Fitting a minibinder to a Pseudomonas papain-like cysteine protease

How does a small protein grip a surface where acidic side chains, basic side chains, aromatic rings and exposed backbone lie close together? Each polar group it covers gives up water and needs a partner in return. That is the problem posed by our target, a papain-like cysteine protease family protein from Pseudomonas.

The target sequence: MDGLSTSEKTLGGAGGNWKVIDEVADPSVVKQVNGLSCGQACVEMMLGDRKINASQSVISKLAGDGATYETQLASVLNKLDSSGSRKWVGSGVDADDIGTFHGLSSTGAWAAQLWERGSKIGHWVVVDGLDSGGRVMIRDPWKGTSYKMDMKEFQGAWNGYSIWGQ

The starting binder, 76 residues long: QYFTREEMKAEFYRRFNEMAETVRQNGIPFDEEEYKRRFGLNDEFLDSLSDDDLEDFVFERIKEMQREQRRLLQQQ

This is the structural model for those sequences.
Amino acid sequence: MDGLSTSEKTLGGAGGNWKVIDEVADPSVVKQVNGLSCGQACVEMMLGDRKINASQSVISKLAGDGATYETQLASVLNKLDSSGSRKWVGSGVDADDIGTFHGLSSTGAWAAQLWERGSKIGHWVVVDGLDSGGRVMIRDPWKGTSYKMDMKEFQGAWNGYSIWGQ
Amino acid sequence: QYFTREEMKAEFYRRFNEMAETVRQNGIPFDEEEYKRRFGLNDEFLDSLSDDDLEDFVFERIKEMQREQRRLLQQQ
Repeated sequence: MDGLSTSEKTLGGAGGNWKVIDEVADPSVVKQVNGLSCGQACVEMMLGDRKINASQSVISKLAGDGATYETQLASVLNKLDSSGSRKWVGSGVDADDIGTFHGLSSTGAWAAQLWERGSKIGHWVVVDGLDSGGRVMIRDPWKGTSYKMDMKEFQGAWNGYSIWGQ
Repeated sequence: QYFTREEMKAEFYRRFNEMAETVRQNGIPFDEEEYKRRFGLNDEFLDSLSDDDLEDFVFERIKEMQREQRRLLQQQ
């Protein structure tokens, strides 16, 4: 991928219909180990950001196998982030309120559930806030990539379900 | 994970119940039957939709529920 040119929009995630910008393989992104472990991979990344090492297998044993909900994932984060000073929350929020996006991003990296319309799949990604151009920075566990999304594209795909630290 | 029609409906009801629980836990009265009518939580109606229309309906209503939850909690 050309580092300075804006690439044509491509479909990202697990075959979803949200358009991405500058998707690249990124060794810092934890790749999901199977088609259902996107949430567990996001938990691994967010713990890793805090220097806490836990594999997807450990996380899956605590959260359950298969597709996972925000509350189970937040519970695992609270169990494994043993500092006690950070409280992980999993909840639905107003996806269309920009103040909500900024509030979540101010806490650090957080996870958003993007809806793959047409494929009827919810897919978890880690959000790293905005770049200098106002684009949403994403770590996506599907293929172990990072990319950006225009805010409108992100809001159109985000169903409001989120995991963040307080 | 791929959601079947029945799983989409179950997810819709689950998210509604989550809203109701959150609102009540914050001491706000929640008229469950009025909100069910408002959001279209009605099996006969939902079963009348195609798979794609059901997906679109549920996605948009979940976002509307989250907006309404924020509005209700901000009244405190």

Nothing here has been measured; the structures and the effects on binding are all computed predictions. Each step makes one or two replacements in the template, meaning the best binder so far.

We begin with Asp51Trp/Gln66Met, in the binder's fourth helix. Asp51 grazes target Lys120, while Gln66 rests against target Gly92, Val93, Gly160 and Tyr161 and hydrogen-bonds to the Asn159 backbone. If we were ordering this variant, should we expect better or worse binding?

Result: Better; predicted binding improves, and this becomes the template. Trp51 finds no steady partner, and Met66 keeps only Gly92 and Val93. Binder Tyr2 gains target Gly118, but the first three residues shed other contacts. These changes do not explain the gain.

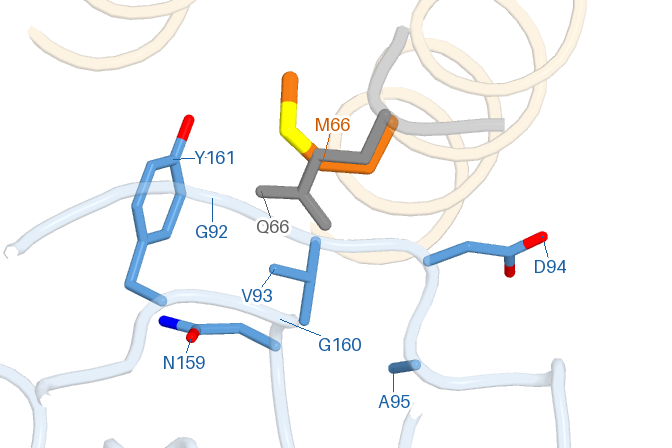
Gln66Met, with the old side chain gray, the new one orange, and target residues including Gly92, Val93 and Asn159 blue. Here and below, any dashes link polar atoms that lie close in one sampled model; a bond that most other predictions lack is treated as absent in the text.

Now take Arg15Met/Arg67Leu. Arg15, in the first helix, forms a salt bridge with target Glu70 and both touches and hydrogen-bonds to Tyr161. Arg67, in the fourth, lies against target Asp94 and pairs with Asp96. How does this variant compare with the template?

Result: It is predicted to bind far more weakly, with no reliable placement on the target. Losing two positive partners for target acids is a plausible cause, though we cannot divide the blame.

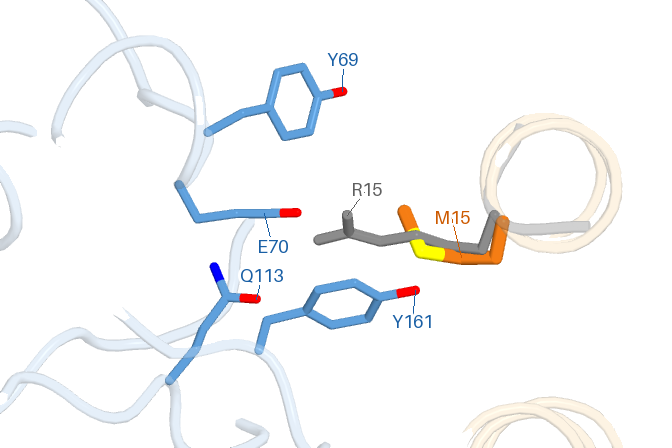
Arg15Met, laid onto the earlier pose, near target Glu70 and Tyr161.

In Tyr2Asn/Arg67Glu, the tyrosine being replaced sits in the binder's opening loop and touches target Gly118, and the arginine is the partner of target Asp96. Would this help or hurt?

Result: It hurts predicted binding badly, and no dependable pose emerges. A glutamate facing target Asp94 and Asp96 probably turns attraction into repulsion, though the loop replacement may contribute.

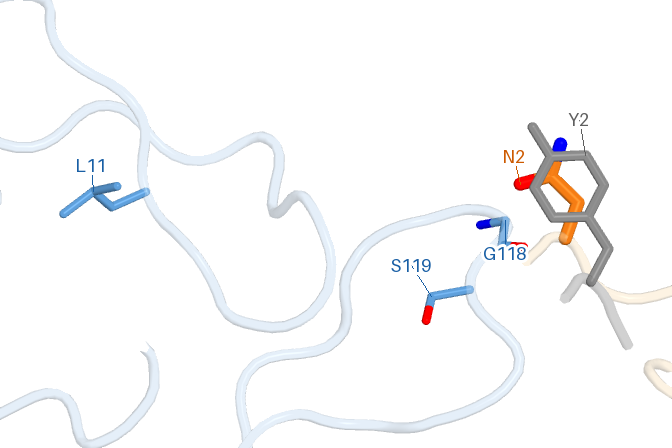
Tyr2Asn beside target Leu11, Gly118 and Ser119.

Arg15Thr comes alone, putting a short polar side chain where arginine reaches target Glu70 and Tyr161. Would you keep it or drop it?

Result: Drop it; modelled binding suffers severely, and the binder's position becomes uncertain. This isolates Arg15 as important. Threonine probably cannot span the gap, and its branched side chain is also less comfortable in a helix.

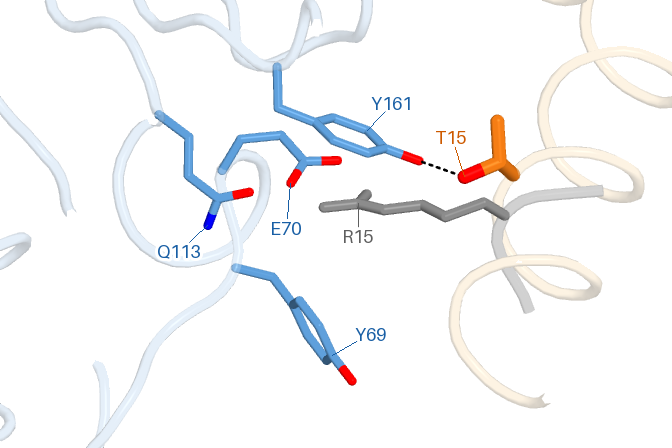
Arg15Thr with target Tyr69, Glu70, Gln113 and Tyr161.

Consider Tyr2Leu/Glu55Tyr. Tyr2 touches target Gly118. Glu55, in the fourth helix, hydrogen-bonds to that glycine's backbone and leans on target Trp115 and Arg117. Would an order for this variant buy better or worse binding?

Result: Far worse, by prediction, with no trustworthy pose to inspect. A bulky ring may be unable to fit against this target loop as the carboxylate does, but Leu2 could share responsibility.

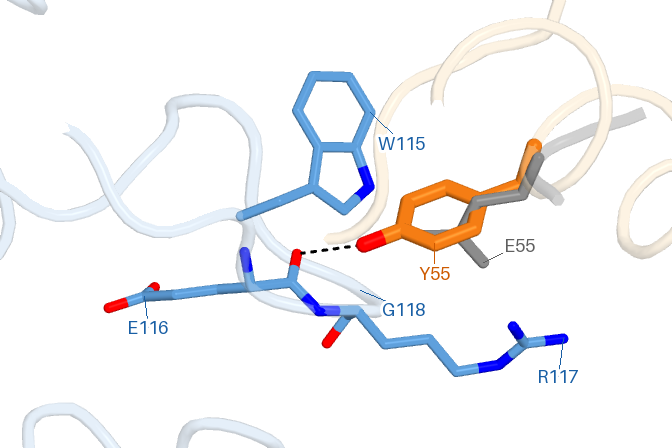
Glu55Tyr near target Trp115, Arg117 and Gly118.

Lys63His replaces a fourth-helix lysine that pairs with target Asp96, hydrogen-bonds to the Gln155 backbone and touches Asn159. How would you describe the variant's binding relative to the template's?

Result: It is expected to be much weaker, and the complex has no well-defined arrangement. Histidine is shorter and mostly uncharged at neutral pH, so it likely supplies neither the reach nor the charge that suits Asp96.

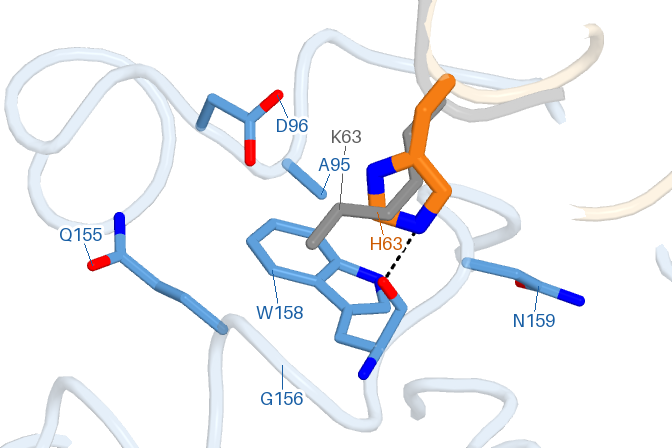
Lys63His among target Asp96, Gln155 and Asn159.

Next is Glu11Met/Ile62Lys. Glu11, in the first helix, only brushes target Tyr69; Ile62, in the fourth, sits against target Tyr161. Does the pair help or hurt the interaction?

Result: It hurts greatly in the calculation, which cannot place the binder with confidence. Burying a lysine's charge where isoleucine met an aromatic ring is a likely cost, although this step does not isolate it.

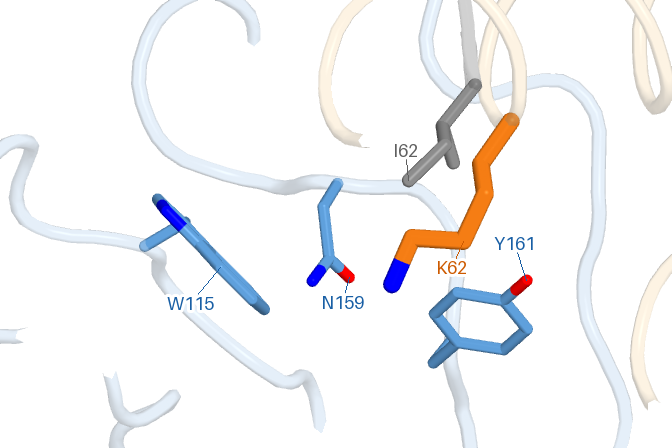
Ile62Lys with target Trp115, Asn159 and Tyr161.

Tyr2Leu/Phe3Asp removes both rings from the opening loop, where Tyr2 meets target Gly118 and Phe3 meets target Ser119 and Lys120. Keep or drop?

Result: Drop it; predicted binding falls steeply. Leu2 now contacts target Trp115 and Lys120 and forms a backbone hydrogen bond with the latter, but Asp3 hardly reaches Lys120, and binder Arg15 loses its hydrogen bond to Tyr161. A nearby opposite charge seems a poor substitute for aromatic packing.

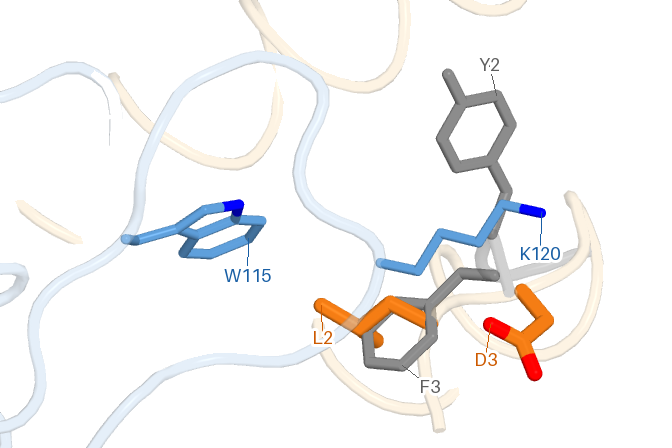
Tyr2Leu/Phe3Asp at target Trp115 and Lys120, with the old binder laid onto the new pose.

What about Gln1Met/Met66Asn? Gln1 skims target Gly118, Ser119 and Lys120, and Met66 lies on target Gly92 and Val93. Before ordering, would you bet on better or worse?

Result: Better; computed binding improves, and both replacements enter the template. Met1 touches target Ala67 and bonds backbone to backbone with Gly122. Asn66 keeps the methionine's contacts and adds hydrogen bonds to the Val93 and Asn159 backbone. Binder Phe3 gains Trp115 and a backbone bond to Lys120, although Arg15 loses its bond to Tyr161. Satisfying exposed target backbone in two places may explain the gain.

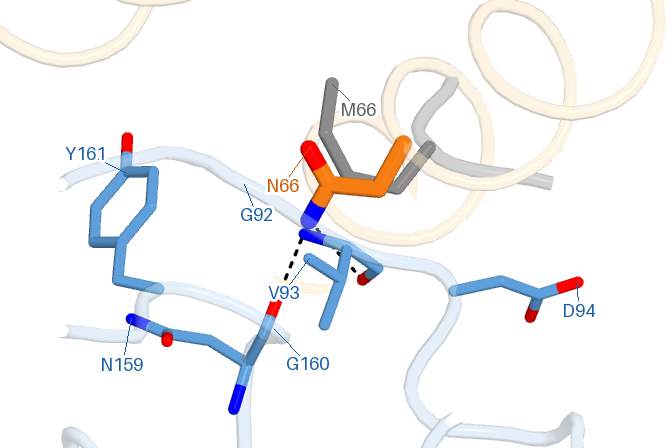
Met66Asn beside target Gly92, Val93 and Asn159.

Arg14Ser/Arg15Lys alters neighbors in the first helix. Arg14 lies on target Tyr69 and pairs with Glu70, while Arg15 now simply rests against target Tyr161. How does binding compare with the template's?

Result: It is modelled as far weaker, without a convincing pose. Lysine preserves the charge at position 15, so the loss may reflect arginine's particular shape there, the missing contacts at 14, or both.

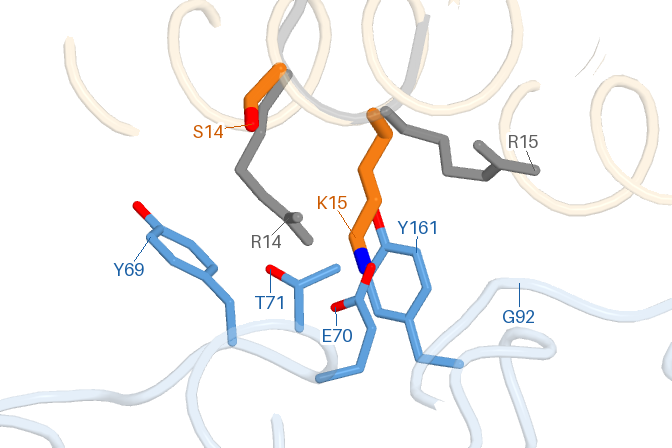
Arg14Ser/Arg15Lys, laid onto the earlier pose, near target Tyr69, Glu70 and Tyr161.

Glu11Gln removes a charge while preserving size. In the present template, Glu11 touches target Tyr161 and hydrogen-bonds to it. Help or hurt?

Result: It helps predicted binding and is carried forward. Gln11 settles against target Trp115, while binder Met1 gains Thr68 and Phe3 gains Gly122. A neutral amide is probably cheaper to bury among aromatic rings than a carboxylate.

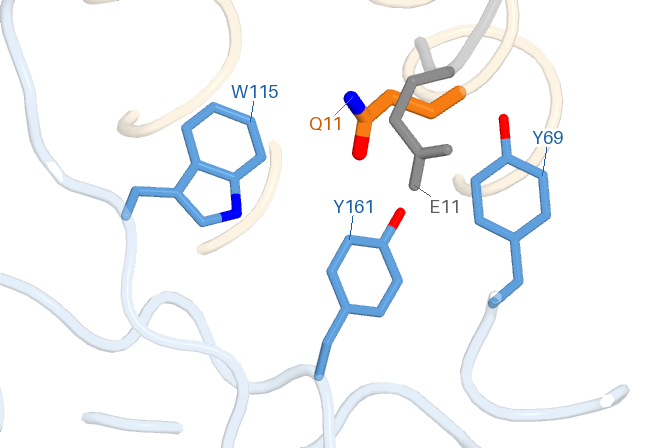
Glu11Gln with target Tyr69, Trp115 and Tyr161.

Now comes Trp51Asp/Glu55Asp. Trp51 currently lies against target Lys120. Glu55 contacts target Arg117, hydrogen-bonds to the backbone of Gly118 and Lys120, and forms a salt bridge with that lysine. Would you keep this one?

Result: Drop it; expected binding suffers. Asp51 pairs with Lys120, but binder positions 52 and 55 lose their salt bridges to it. Asp55 still bonds to the loop's backbone, yet leaves Arg117. The shorter acid apparently cannot serve backbone and side chains at once.

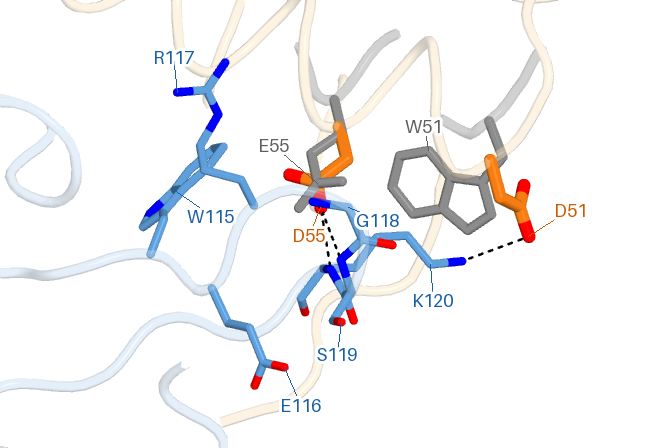
Trp51Asp/Glu55Asp along target residues Trp115 through Lys120.

In Arg15Asn/Arg70Lys, the first arginine rests on target Tyr161, and the second, late in the fourth helix, pairs with target Asp94 and Asp97. Would we be ordering a better binder or a worse one?

Result: A far worse one, according to the prediction. Yet Lys70 keeps both salt bridges, and Asn15 touches and hydrogen-bonds to Tyr161. Binder Gln11 does lose Trp115, but the contacts hardly explain so large a drop. The earlier steps cast suspicion on position 15.

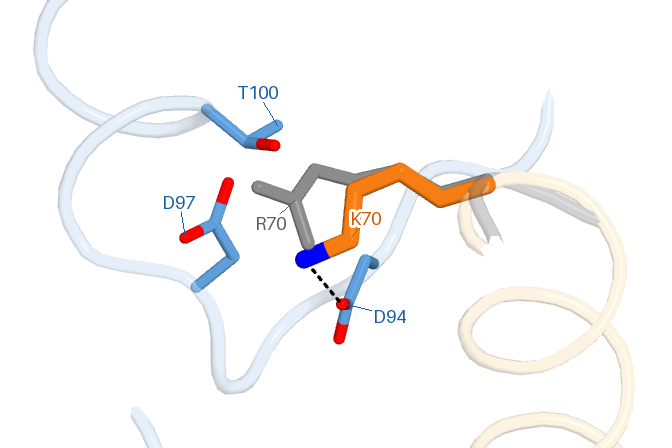
Arg70Lys facing target Asp94, Asp97 and Thr100.

Take Phe3Trp/Glu55Gln. Phe3 nestles among target Trp115, Lys120, Ile121 and Gly122, and Glu55 holds target Arg117, Gly118 and Lys120. How does this variant bind next to the template?

Result: Much more weakly, in the model. Trp3 retains only Trp115 and the backbone bond to Lys120. Gln55 shifts to Trp115 and Ser119, and binder Met1 loses its bond to Gly122. An oversized ring, a missing charge, or both could be responsible.

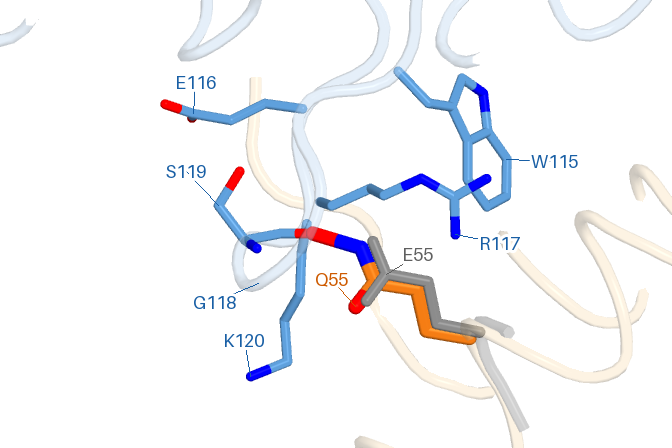
Glu55Gln near target Trp115, Ser119 and Lys120.

Arg14His/Met65Ile replaces the arginine that meets target Tyr69 and Glu70, along with a fourth-helix methionine that has no lasting target contact. Will it help or hurt?

Result: It helps computed binding, giving a new template. His14 touches target Tyr69, Glu70 and Tyr161, with a hydrogen bond to Glu70 in place of the salt bridge. Binder Gln11 gains Tyr69 and a backbone hydrogen bond to Tyr161, Arg15 gains Gly92, and Glu18 no longer crowds the like-charged Glu70. A compact ring may seat the helix better, though Ile65, still off the interface, could act indirectly.

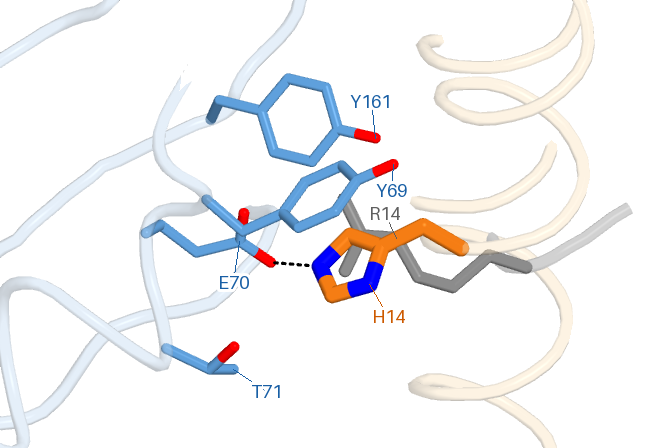
Arg14His among target Tyr69, Glu70, Thr71 and Tyr161.

Glu32Asp/Glu55Asp shortens two acids. Glu32, in the second helix, has no regular target partner; Glu55 still engages target Arg117, Gly118 and Lys120. Keep it or drop it?

Result: Drop it; predicted binding suffers heavily. Asp32 stays off the interface. Asp55 hydrogen-bonds to Trp115 and the Gly118 backbone and touches Lys120, but again lacks the salt bridge and the Arg117 contact. Length at 55 is the likelier explanation.

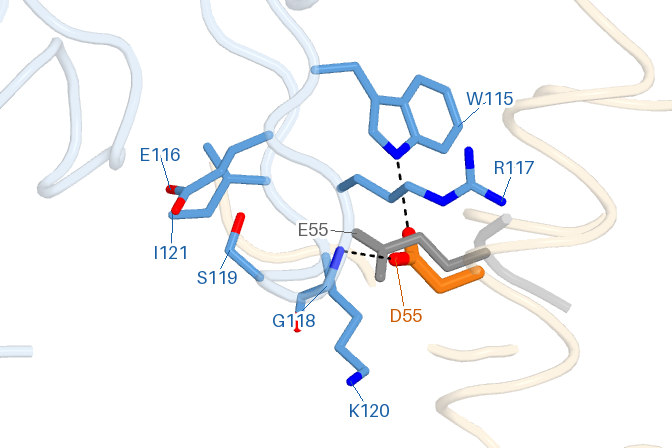
Glu55Asp with target Trp115, Arg117, Gly118 and Lys120.

Consider Met1Ser/Trp51Asp. Met1 touches target Ala67 and bonds through its backbone to Gly122, and Trp51 rests on target Lys120. If we order it, do we get better or worse binding?

Result: Neither; predicted binding is about the same, and the template stays. Ser1 keeps the backbone bond and Asp51 still touches Lys120, suggesting that neither large side chain is essential.

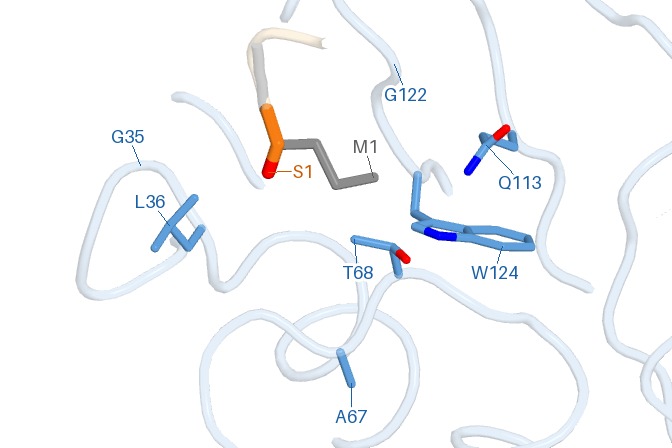
Met1Ser near target Leu36, Ala67 and Gly122.

The best design is therefore the template from the fifteenth step, which differs from the start by Gln1Met/Glu11Gln/Arg14His/Asp51Trp/Met65Ile/Gln66Asn. It is predicted to bind far better than the starting binder, and its interface is modelled with confidence.

Its sequence: MYFTREEMKAQFYHRFNEMAETVRQNGIPFDEEEYKRRFGLNDEFLDSLSWDDLEDFVFERIKEINREQRRLLQQQ

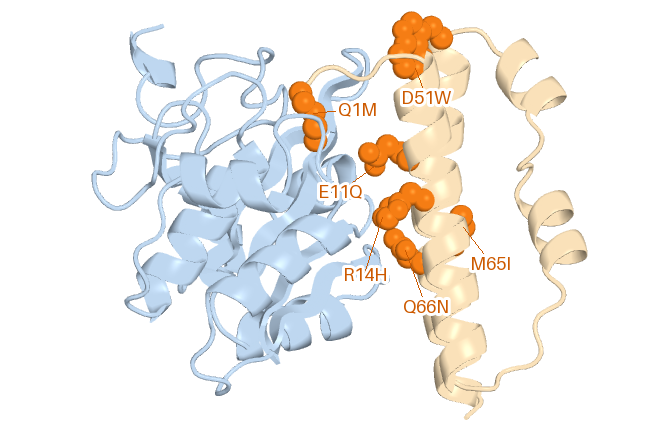
The whole final complex, with the target pale blue, the binder pale orange, and side chains that differ from the start as orange spheres.

So what does this target want? Opposite its Asp94, Asp96 and Asp97, the predictions favor long, positive binder side chains: Lys63, Arg67 and Arg70, with the cleanest evidence for Lys63. At the target loop carrying Arg117 and Lys120, they favor Glu55, with its full length and charge, and Phe3 in an opening loop that pairs with target backbone. Both preferences are inferred from paired replacements.

Around target Tyr69, Trp115 and Tyr161, the predictions favor a neutral Gln11, a compact His14 and Arg15, for which every variant tried fares far worse. Hydrophobic Ile62 and the unvaried Phe59 pack against Trp115, and a small amide at binder position 66 appears to suit the backbone of target Val93 and Asn159. Binder positions 1 and 51 look tolerant. The predictions argue against removing or reversing the positive charges that face the aspartates, putting charge at 3 or 62, and assuming that a similar side chain will do at 15 or 55.